Changing a nanobody against a Caudovirales tail fibre assembly protein

The target is a Caudovirales tail fibre assembly protein: MVISTLIDYVRTAEDDIAEAEAKKAELRLMADSKIAPLHDAVSLGIATDEETASYDNWRKFRVLLNRVDTAIAPDIN

The starting nanobody, numbered sequentially along its chain, is: QVQLQESGGGLVQPGGSLRLSCAASGRPIEDDAVSWFRQAPGKEREFVATAIWSSGDTFYADSVQGRFTVSRDNAKNTVYLQMNSLKPEDTAVYYCAIILRLSGGKYSFYWGQGTQVTVSS

Folding the sequences together gives this model.
């Protein structure tokens, strides 16, 4: 048994998962906020070419982000 | 566990350039996407740039469009953010975050610790 103090406590998998979940949630909210007004422009048929490209790109990013499983943050040492 | 380390930050004069690097310590990585963010003192973290390598798409915040470029050196498993024509308002801690495809169709997400960029005369 490793004798350690609370100050020296080794990072656990739960700590890594919690950080990953928080960051994923932050990025998901950002992606959602970017997509919402672009969706309006596209669905109303008034999007510029730049808005259409941005809409597609943010949705691709959100698809990839949603595939992330934060419970599988393995140690790869 | 993959740990990302940003590097290349520092002090530069307005109009100057810096190239930030984002690389995994300990193991080569093959990411599907990278995002760069920055946070200035007293401000919320903001989006800077994203590259989705699988589709070849890159996109940038309006404030950096045309000045910053995301790239990757596959041989070194390193992602770069080239920052040209730097302005004082680009002063911030810059972070990278990557999405990795793992075996079995699973994905992981990693983020860096940040590197300080200061643009001042």
């Amino acid at each position: 048994m490793v004798i350690s103090t609370l100050i020296d406590y080794v990072r656990t998998a739960e700590d890594d998962i919690a950080e990953a979940e928080a960051k994923k949630a932050e990025l998901r909210l950002m992606a959602d906020s970017k997509i919402a007004p672009l969706h309006d422009a596209v669905s109303l048929g008034i999007a510029t070419d730049e808005e259409t490209a941005s809409y597609d790109n943010w949705r691709k990013f959100r698809v990839l982000l949603n595939r992330v499983d934060t419970a599988i943050a393995p140690d790869i040492n | 566990q993959v740990q990302l380390q940003e590097s290349g930050g520092g002090l530069v004069q307005p109009g100057g350039s810096l190239r930030l690097s984002c690389a995994a310590s300990g193991r080569p990585i093959e990411d599907d996407a990278v995002s760069w963010f920055r946070q200035a003192p007293g401000k919320e973290r903001e989006f800077v740039a994203t590259a989705i390598w699988s589709s070849g798409d890159t996109f940038y915040a309006d404030s950096v469009q045309g000045r910053f470029t995301v790239s990757r050196d596959n041989a070194k498993n390193t992602v770069y953010l080239q920052m040209n024509s730097l302005k004082p308002e680009d002063t911030a801690v810059y972070y990278c975050a990557i999405i990795l495809r793992l075996s079995g169709g699973k994905y992981s997400f990693y983020w860096g610790q940040g590197t300080q960029v200061t643009v001042s005369s």

Nothing here is measured, and every structure and binding effect is a computational prediction.

1. What does Y107E+S108A do to the starting design, our reference? In CDR3, Y107 rests against the target's L64, R67 and V68 and hydrogen-bonds to R67 and the D69 backbone, while S108 bonds to the target's I72 backbone. The mutant is predicted to bind much more weakly. It has no reliable pose, perhaps because a packing ring and a bonding hydroxyl disappear together.

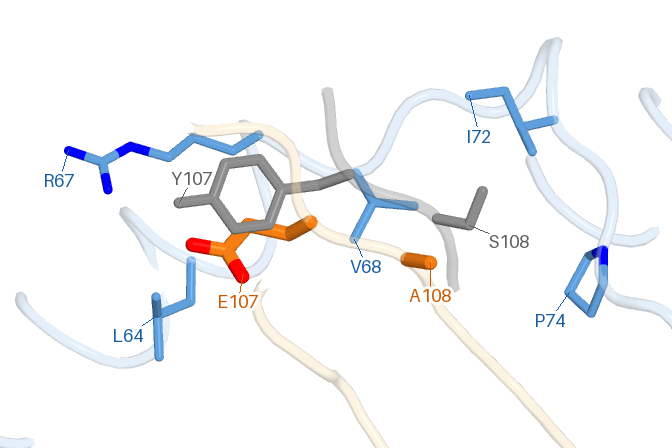
Y107E+S108A beside target L64, R67, V68 and I72, with old side chains gray, new ones orange and target residues blue. Dashes in these pictures mark polar contacts in a single prediction; the text goes by what most predictions agree on, which may be fewer bonds.

2. How about S35P+S55W+I99D+Y110F? I99 in CDR3 meets target L65 and V68, Y110 grazes target P74, and neither serine makes lasting contact. Predicted binding is far weaker, with no dependable placement. Burying aspartate against hydrophobic side chains is probably costly, though proline could also distort the fold.

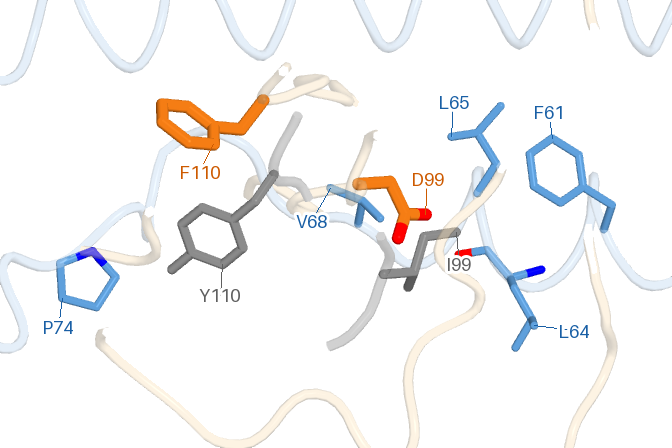
I99D+Y110F overlaid on the reference pose, near target F61, L65, V68 and P74.

3. Where does R27M+F59L+Y107F+S108G lead? R27 in CDR1 has no steady partner, F59 in CDR2 leans on target W58, and Y107 and S108 hold the target's stretch from L64 to I72. This mutant is predicted to bind more weakly, and its position is uncertain. Losing the hydroxyls at 107 and 108 may contribute, but no change is tested alone.

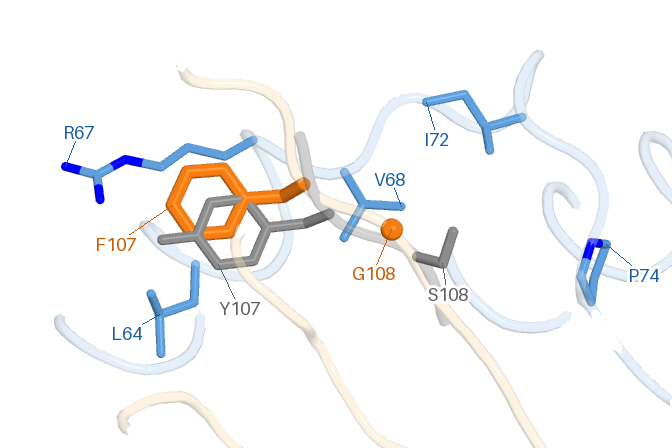
Y107F+S108G with target L64, R67, V68 and I72.

4. And D57S+Y107I? The binder's D57 in CDR2 only brushes the target's N57, whereas Y107 lies against target L64, R67 and V68. Much weaker binding is predicted, without a convincing pose. Branched isoleucine may fit the tyrosine's site poorly, so hydrophobicity alone seems insufficient.

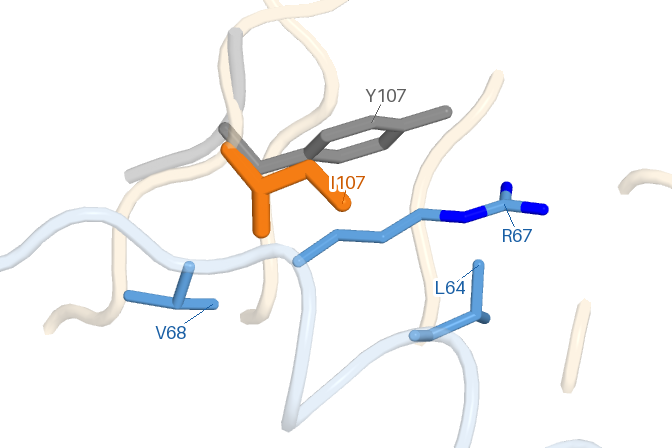
Y107I overlaid on the reference pose, beside target L64, R67 and V68.

5. What follows from R27Q+F59T+I99H+Y107M? R27 makes no regular contact, but F59, I99 and Y107 cover target W58, L65 and V68 between them. The mutant is expected to bind far more weakly and finds no clear orientation. Polar threonine and histidine plausibly make poorer partners for this hydrophobic surface.

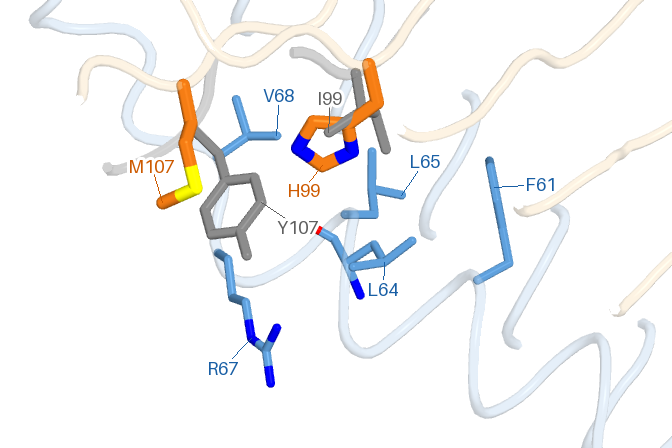
Y107M+I99H overlaid on the reference pose, near target L64, L65, R67 and V68.

6. What happens with D57S+T58G+K106P+Y107F? D57 skims target N57, T58 has no consistent partner, K106 touches target I72, and Y107 bonds to the target's R67 and D69 backbone. Binding is predicted to be much weaker, and the complex is poorly defined. Proline restricts the backbone, so it might bend CDR3 just where the loop pairs with the target.

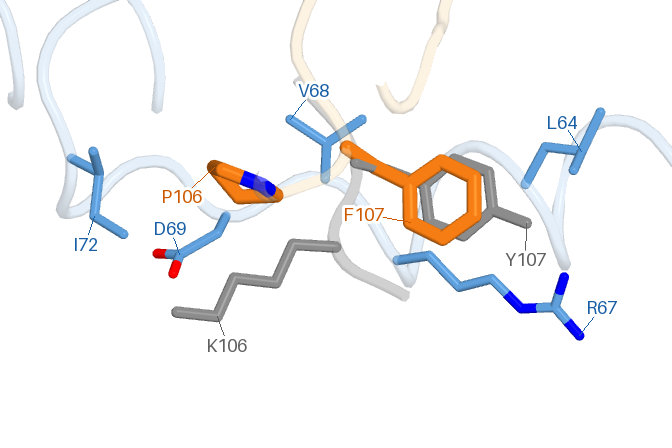
Y107F+K106P with target R67, V68, D69 and I72.

7. How does R27W+S35Y+D57T+I99W fare? Of the old residues, I99 sits against target L65 and V68, D57 grazes target N57, and the others lack steady contacts. The prediction is far weaker binding, with no trustworthy pose. Large rings at 35 and 99 may crowd the interface.

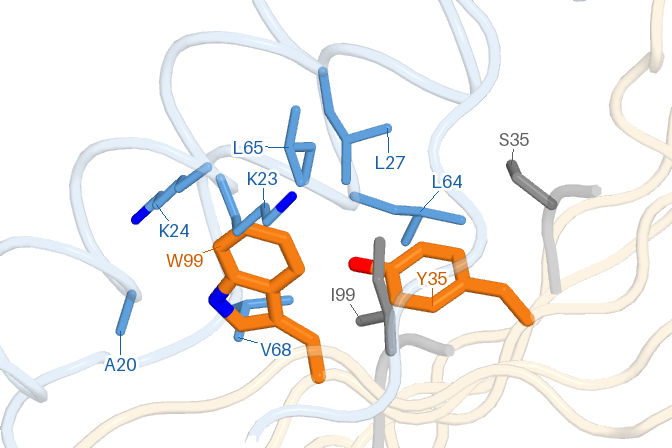
I99W+S35Y near target L27, L64, L65 and V68.

8. What comes of Y107F+F109S? Both CDR3 rings touch target V68, with Y107 also bonding to target R67 and F109 reaching target K23 and L27. The mutant is predicted to bind much more weakly, and its placement is unresolved. Serine probably leaves a gap where phenylalanine bridges distant parts of the target chain, although the lost hydroxyl may also matter.

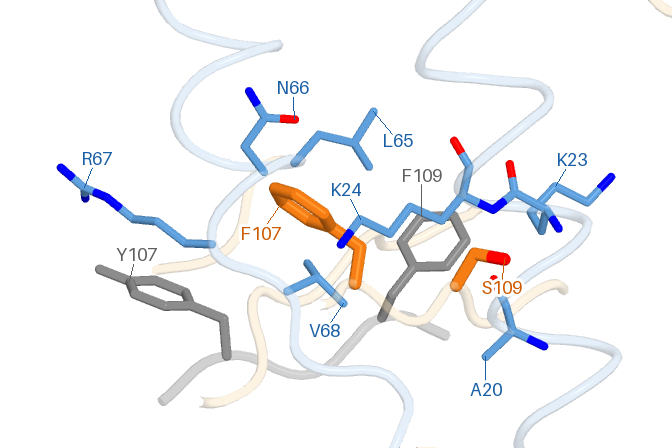
Y107F+F109S overlaid on the reference pose, near target K23, L65, R67 and V68.

9. What of F59H+F109R? F59 lies on target W58, and F109 on target K23, L27 and V68. Again the computed binding is far weaker, with no settled pose. Arginine would bring positive charge to a hydrophobic patch bordered by lysines, a likely mismatch, though histidine could share responsibility.

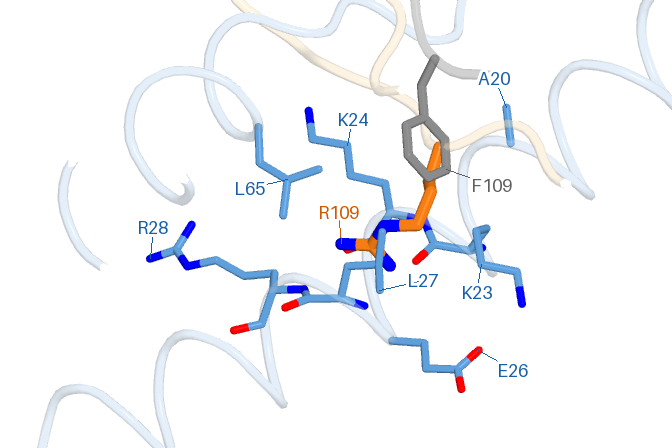
F109R overlaid on the reference pose, near target K23, K24, L27 and L65.

10. Now what about R27M+S55D+I99W+Y107W? R27 and S55 lack stable partners, while I99 and Y107 flank target V68. This combination is predicted to bind much more weakly and cannot be placed reliably. Two tryptophans may be too bulky for the space there.

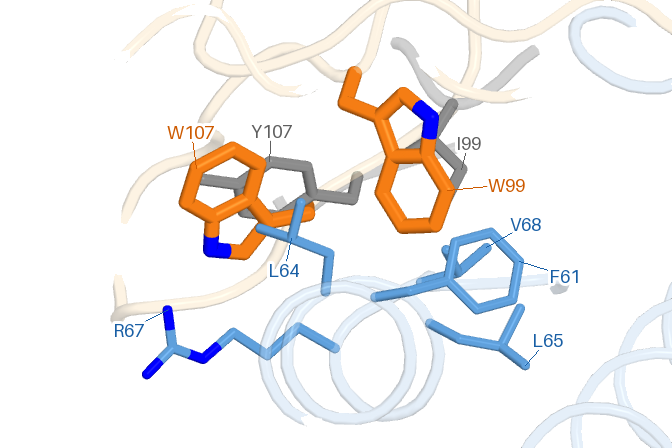
Y107W+I99W with target F61, L64, L65, R67 and V68.

11. Which way does S35K+I52L+F59G+L102K go? S35 has no steady contact, I52 in CDR2 brushes target N57 and F61, F59 meets target W58, and L102 in CDR3 grazes target I72. Weaker binding is predicted, and the pose is doubtful. Glycine offers no side chain to cover the target's tryptophan, which may matter alongside the added positive charges.

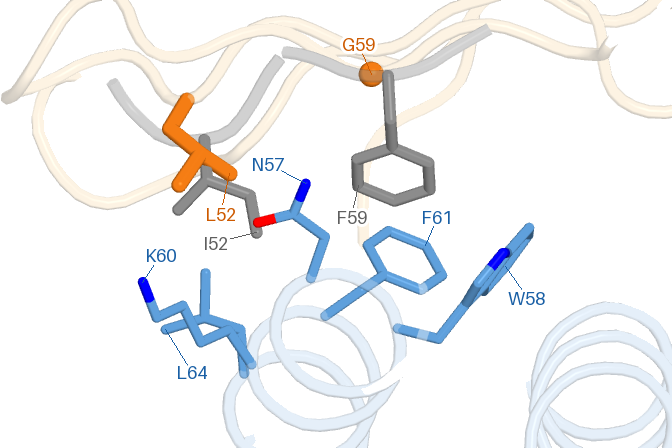
I52L+F59G overlaid on the reference pose, near target N57, W58 and F61.

12. What is the effect of R27Q+I52Q? R27 has no lasting contact, and I52 only skims target N57 and F61. The mutant is predicted to bind more tightly, and it becomes the reference. Q27 still has no steady partner, but Q52 settles against target N57 and W58. Nearby, the binder's S54 hydrogen-bonds to target N57, and the binder's D57 gains a salt bridge to target K34 and a hydrogen bond to target W58. Closer seating of CDR2 is the likely explanation, although the two changes are not separated.

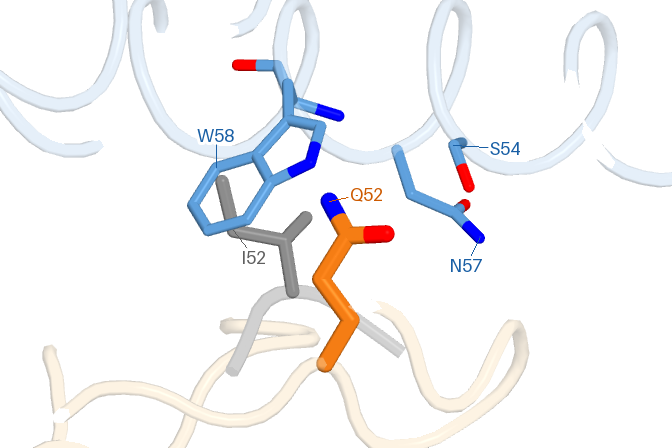
I52Q with the earlier binder overlaid on the mutant's pose, beside target S54, N57 and W58.

13. How does this reference respond to I99L+Y107E? I99 now touches target F61, L64, L65 and V68, and Y107 retains its packing and its bonds to target R67 and D69. The mutant is expected to bind far more weakly, with no credible pose. Since leucine is a conservative replacement, losing the tyrosine in this setting is the likelier cause.

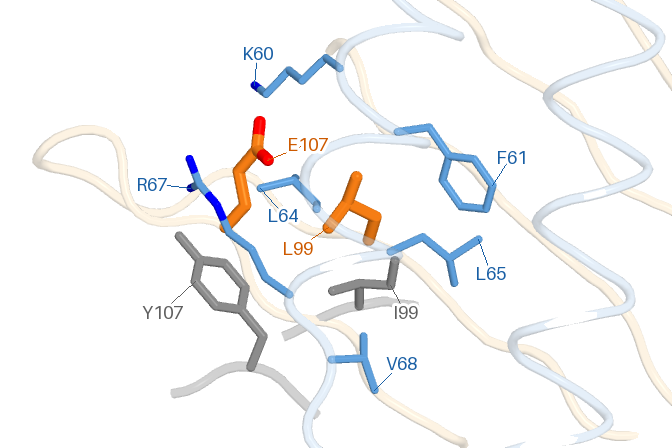
Y107E+I99L overlaid on the reference pose, near target F61, L64, L65, R67 and V68.

14. What about S54G+Y107E? The binder's S54 hydrogen-bonds to target N57, and Y107 sits against target L64, R67 and V68. Predicted binding is much weaker, and no firm placement emerges. Giving up side-chain contacts in both CDR2 and CDR3 may leave too little to hold this mutant in place.

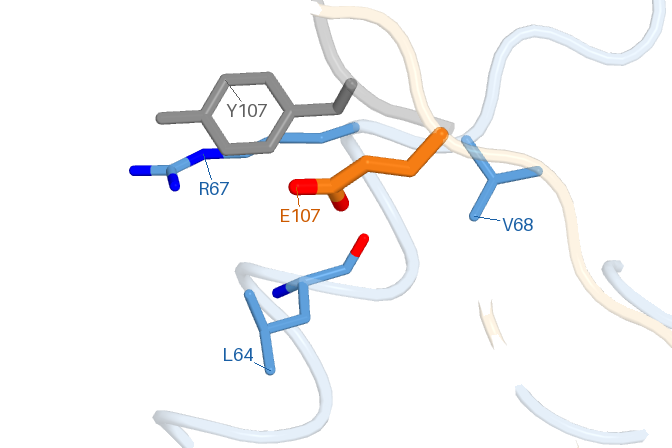
Y107E beside target L64, R67 and V68.

15. And what does Q52L+S54G+L102I+Y107E do? Q52 rests on target N57 and W58, the binder's S54 bonds to target N57, L102 touches target I72, and Y107 lies along target L64, R67 and V68. This mutant is predicted to bind more tightly and becomes the reference. L52 keeps the glutamine's partners and adds target F61. G54 only grazes target N57, but the binder's W53 now bonds to that residue and lies against it and target K60. I102 stays on target I72, and the salt bridge from the binder's D57 to target K34 is lost. E107 packs where tyrosine did, with backbone hydrogen bonds to target R67 and D69. Only Q52L+L102I distinguishes this mutant from the previous one, so one or both of those changes make the difference. Better hydrophobic packing may steady the complex enough to accommodate glutamate, which is not itself shown to help.

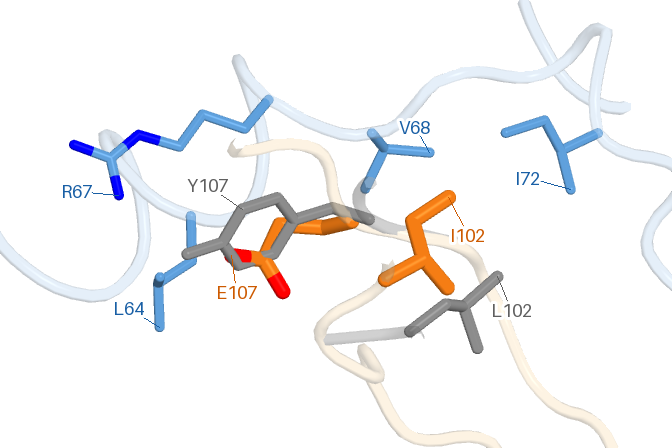
Y107E+L102I with target L64, R67, V68 and I72.

16. What does I99L+S103R make of the new reference? I99 touches target F61, L65 and V68, while S103 in CDR3 has no regular partner. The mutant is predicted to bind about as tightly, so the reference stays. L99 trades target F61 for L64, and R103 makes no steady contact. The binder's Q1 and L100 pick up target N77 and P74, respectively, without evident benefit. A similarly sized aliphatic side chain seems to serve equally well at 99.

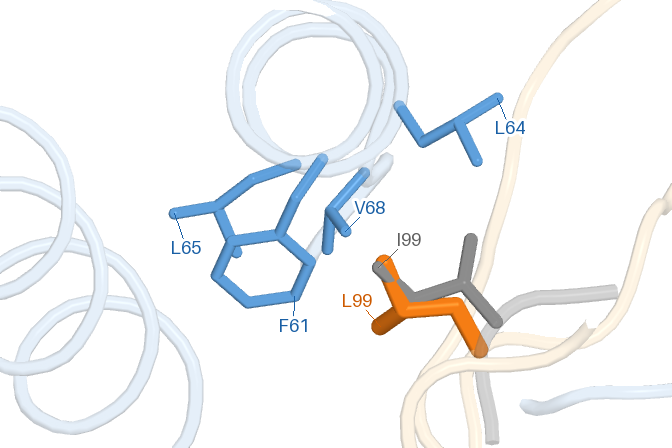
I99L with target F61, L64, L65 and V68.

17. What results from G54N+K106R+E107Q+F109P? G54 brushes target N57, K106 forms a salt bridge with target D69, and E107 pairs with the backbone of target R67 and D69. F109 nestles among target K24, L27, L65 and V68. Far weaker binding is predicted, with no reliable pose. Proline removes the bridging ring and constrains CDR3, making it a plausible but unconfirmed cause.

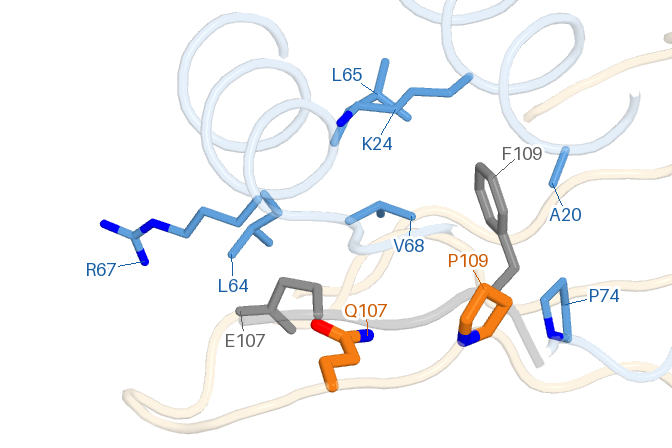
E107Q+F109P overlaid on the reference pose, near target K24, L65, R67 and V68.

The best design is mutant 15, which carries R27Q+I52L+S54G+L102I+Y107E relative to the start. It is predicted to bind much more tightly than the starting nanobody, with moderate confidence in the modelled interface.

Its sequence is: QVQLQESGGGLVQPGGSLRLSCAASGQPIEDDAVSWFRQAPGKEREFVATALWGSGDTFYADSVQGRFTVSRDNAKNTVYLQMNSLKPEDTAVYYCAIILRISGGKESFYWGQGTQVTVSS

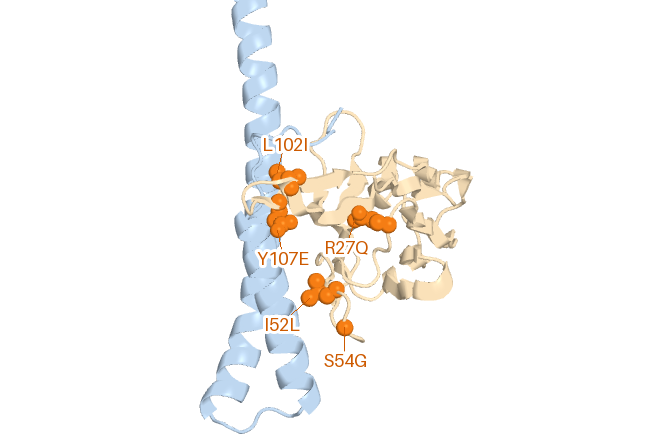
The final complex, with the target pale blue, the binder pale orange and side chains that differ from the start as orange spheres.

What, then, does this target want from a binder? The predictions favor hydrophobic side chains fitted against its helices. In CDR2, that means leucine at 52 against target W58 and F61, W53 along target N57, K60 and F61, and phenylalanine at 59 over target M30, K34 and W58. In CDR3, it means isoleucine or leucine at 99 and phenylalanine at 109, both meeting target L65 and V68, with an aliphatic residue at 102 on target I72. Framework F37 and F47, never varied here, cover target L27.

Polar contacts complete the modelled interface. The binder's D57 bonds to target S54 and N57, E44 pairs with target K23, K106 pairs with target D69, and S108 bonds to the target's I72 backbone. Position 107 supplies packing and backbone hydrogen bonds, as tyrosine or, in the company of L52 and I102, as glutamate.

The predictions argue against charged or oversized residues at 99, removal of phenylalanine at 59 or 109, and proline at 106 or 109. These cautions are inferences from combined changes, and position 107 shows how much the predicted effect of a replacement can depend on the rest of the binder.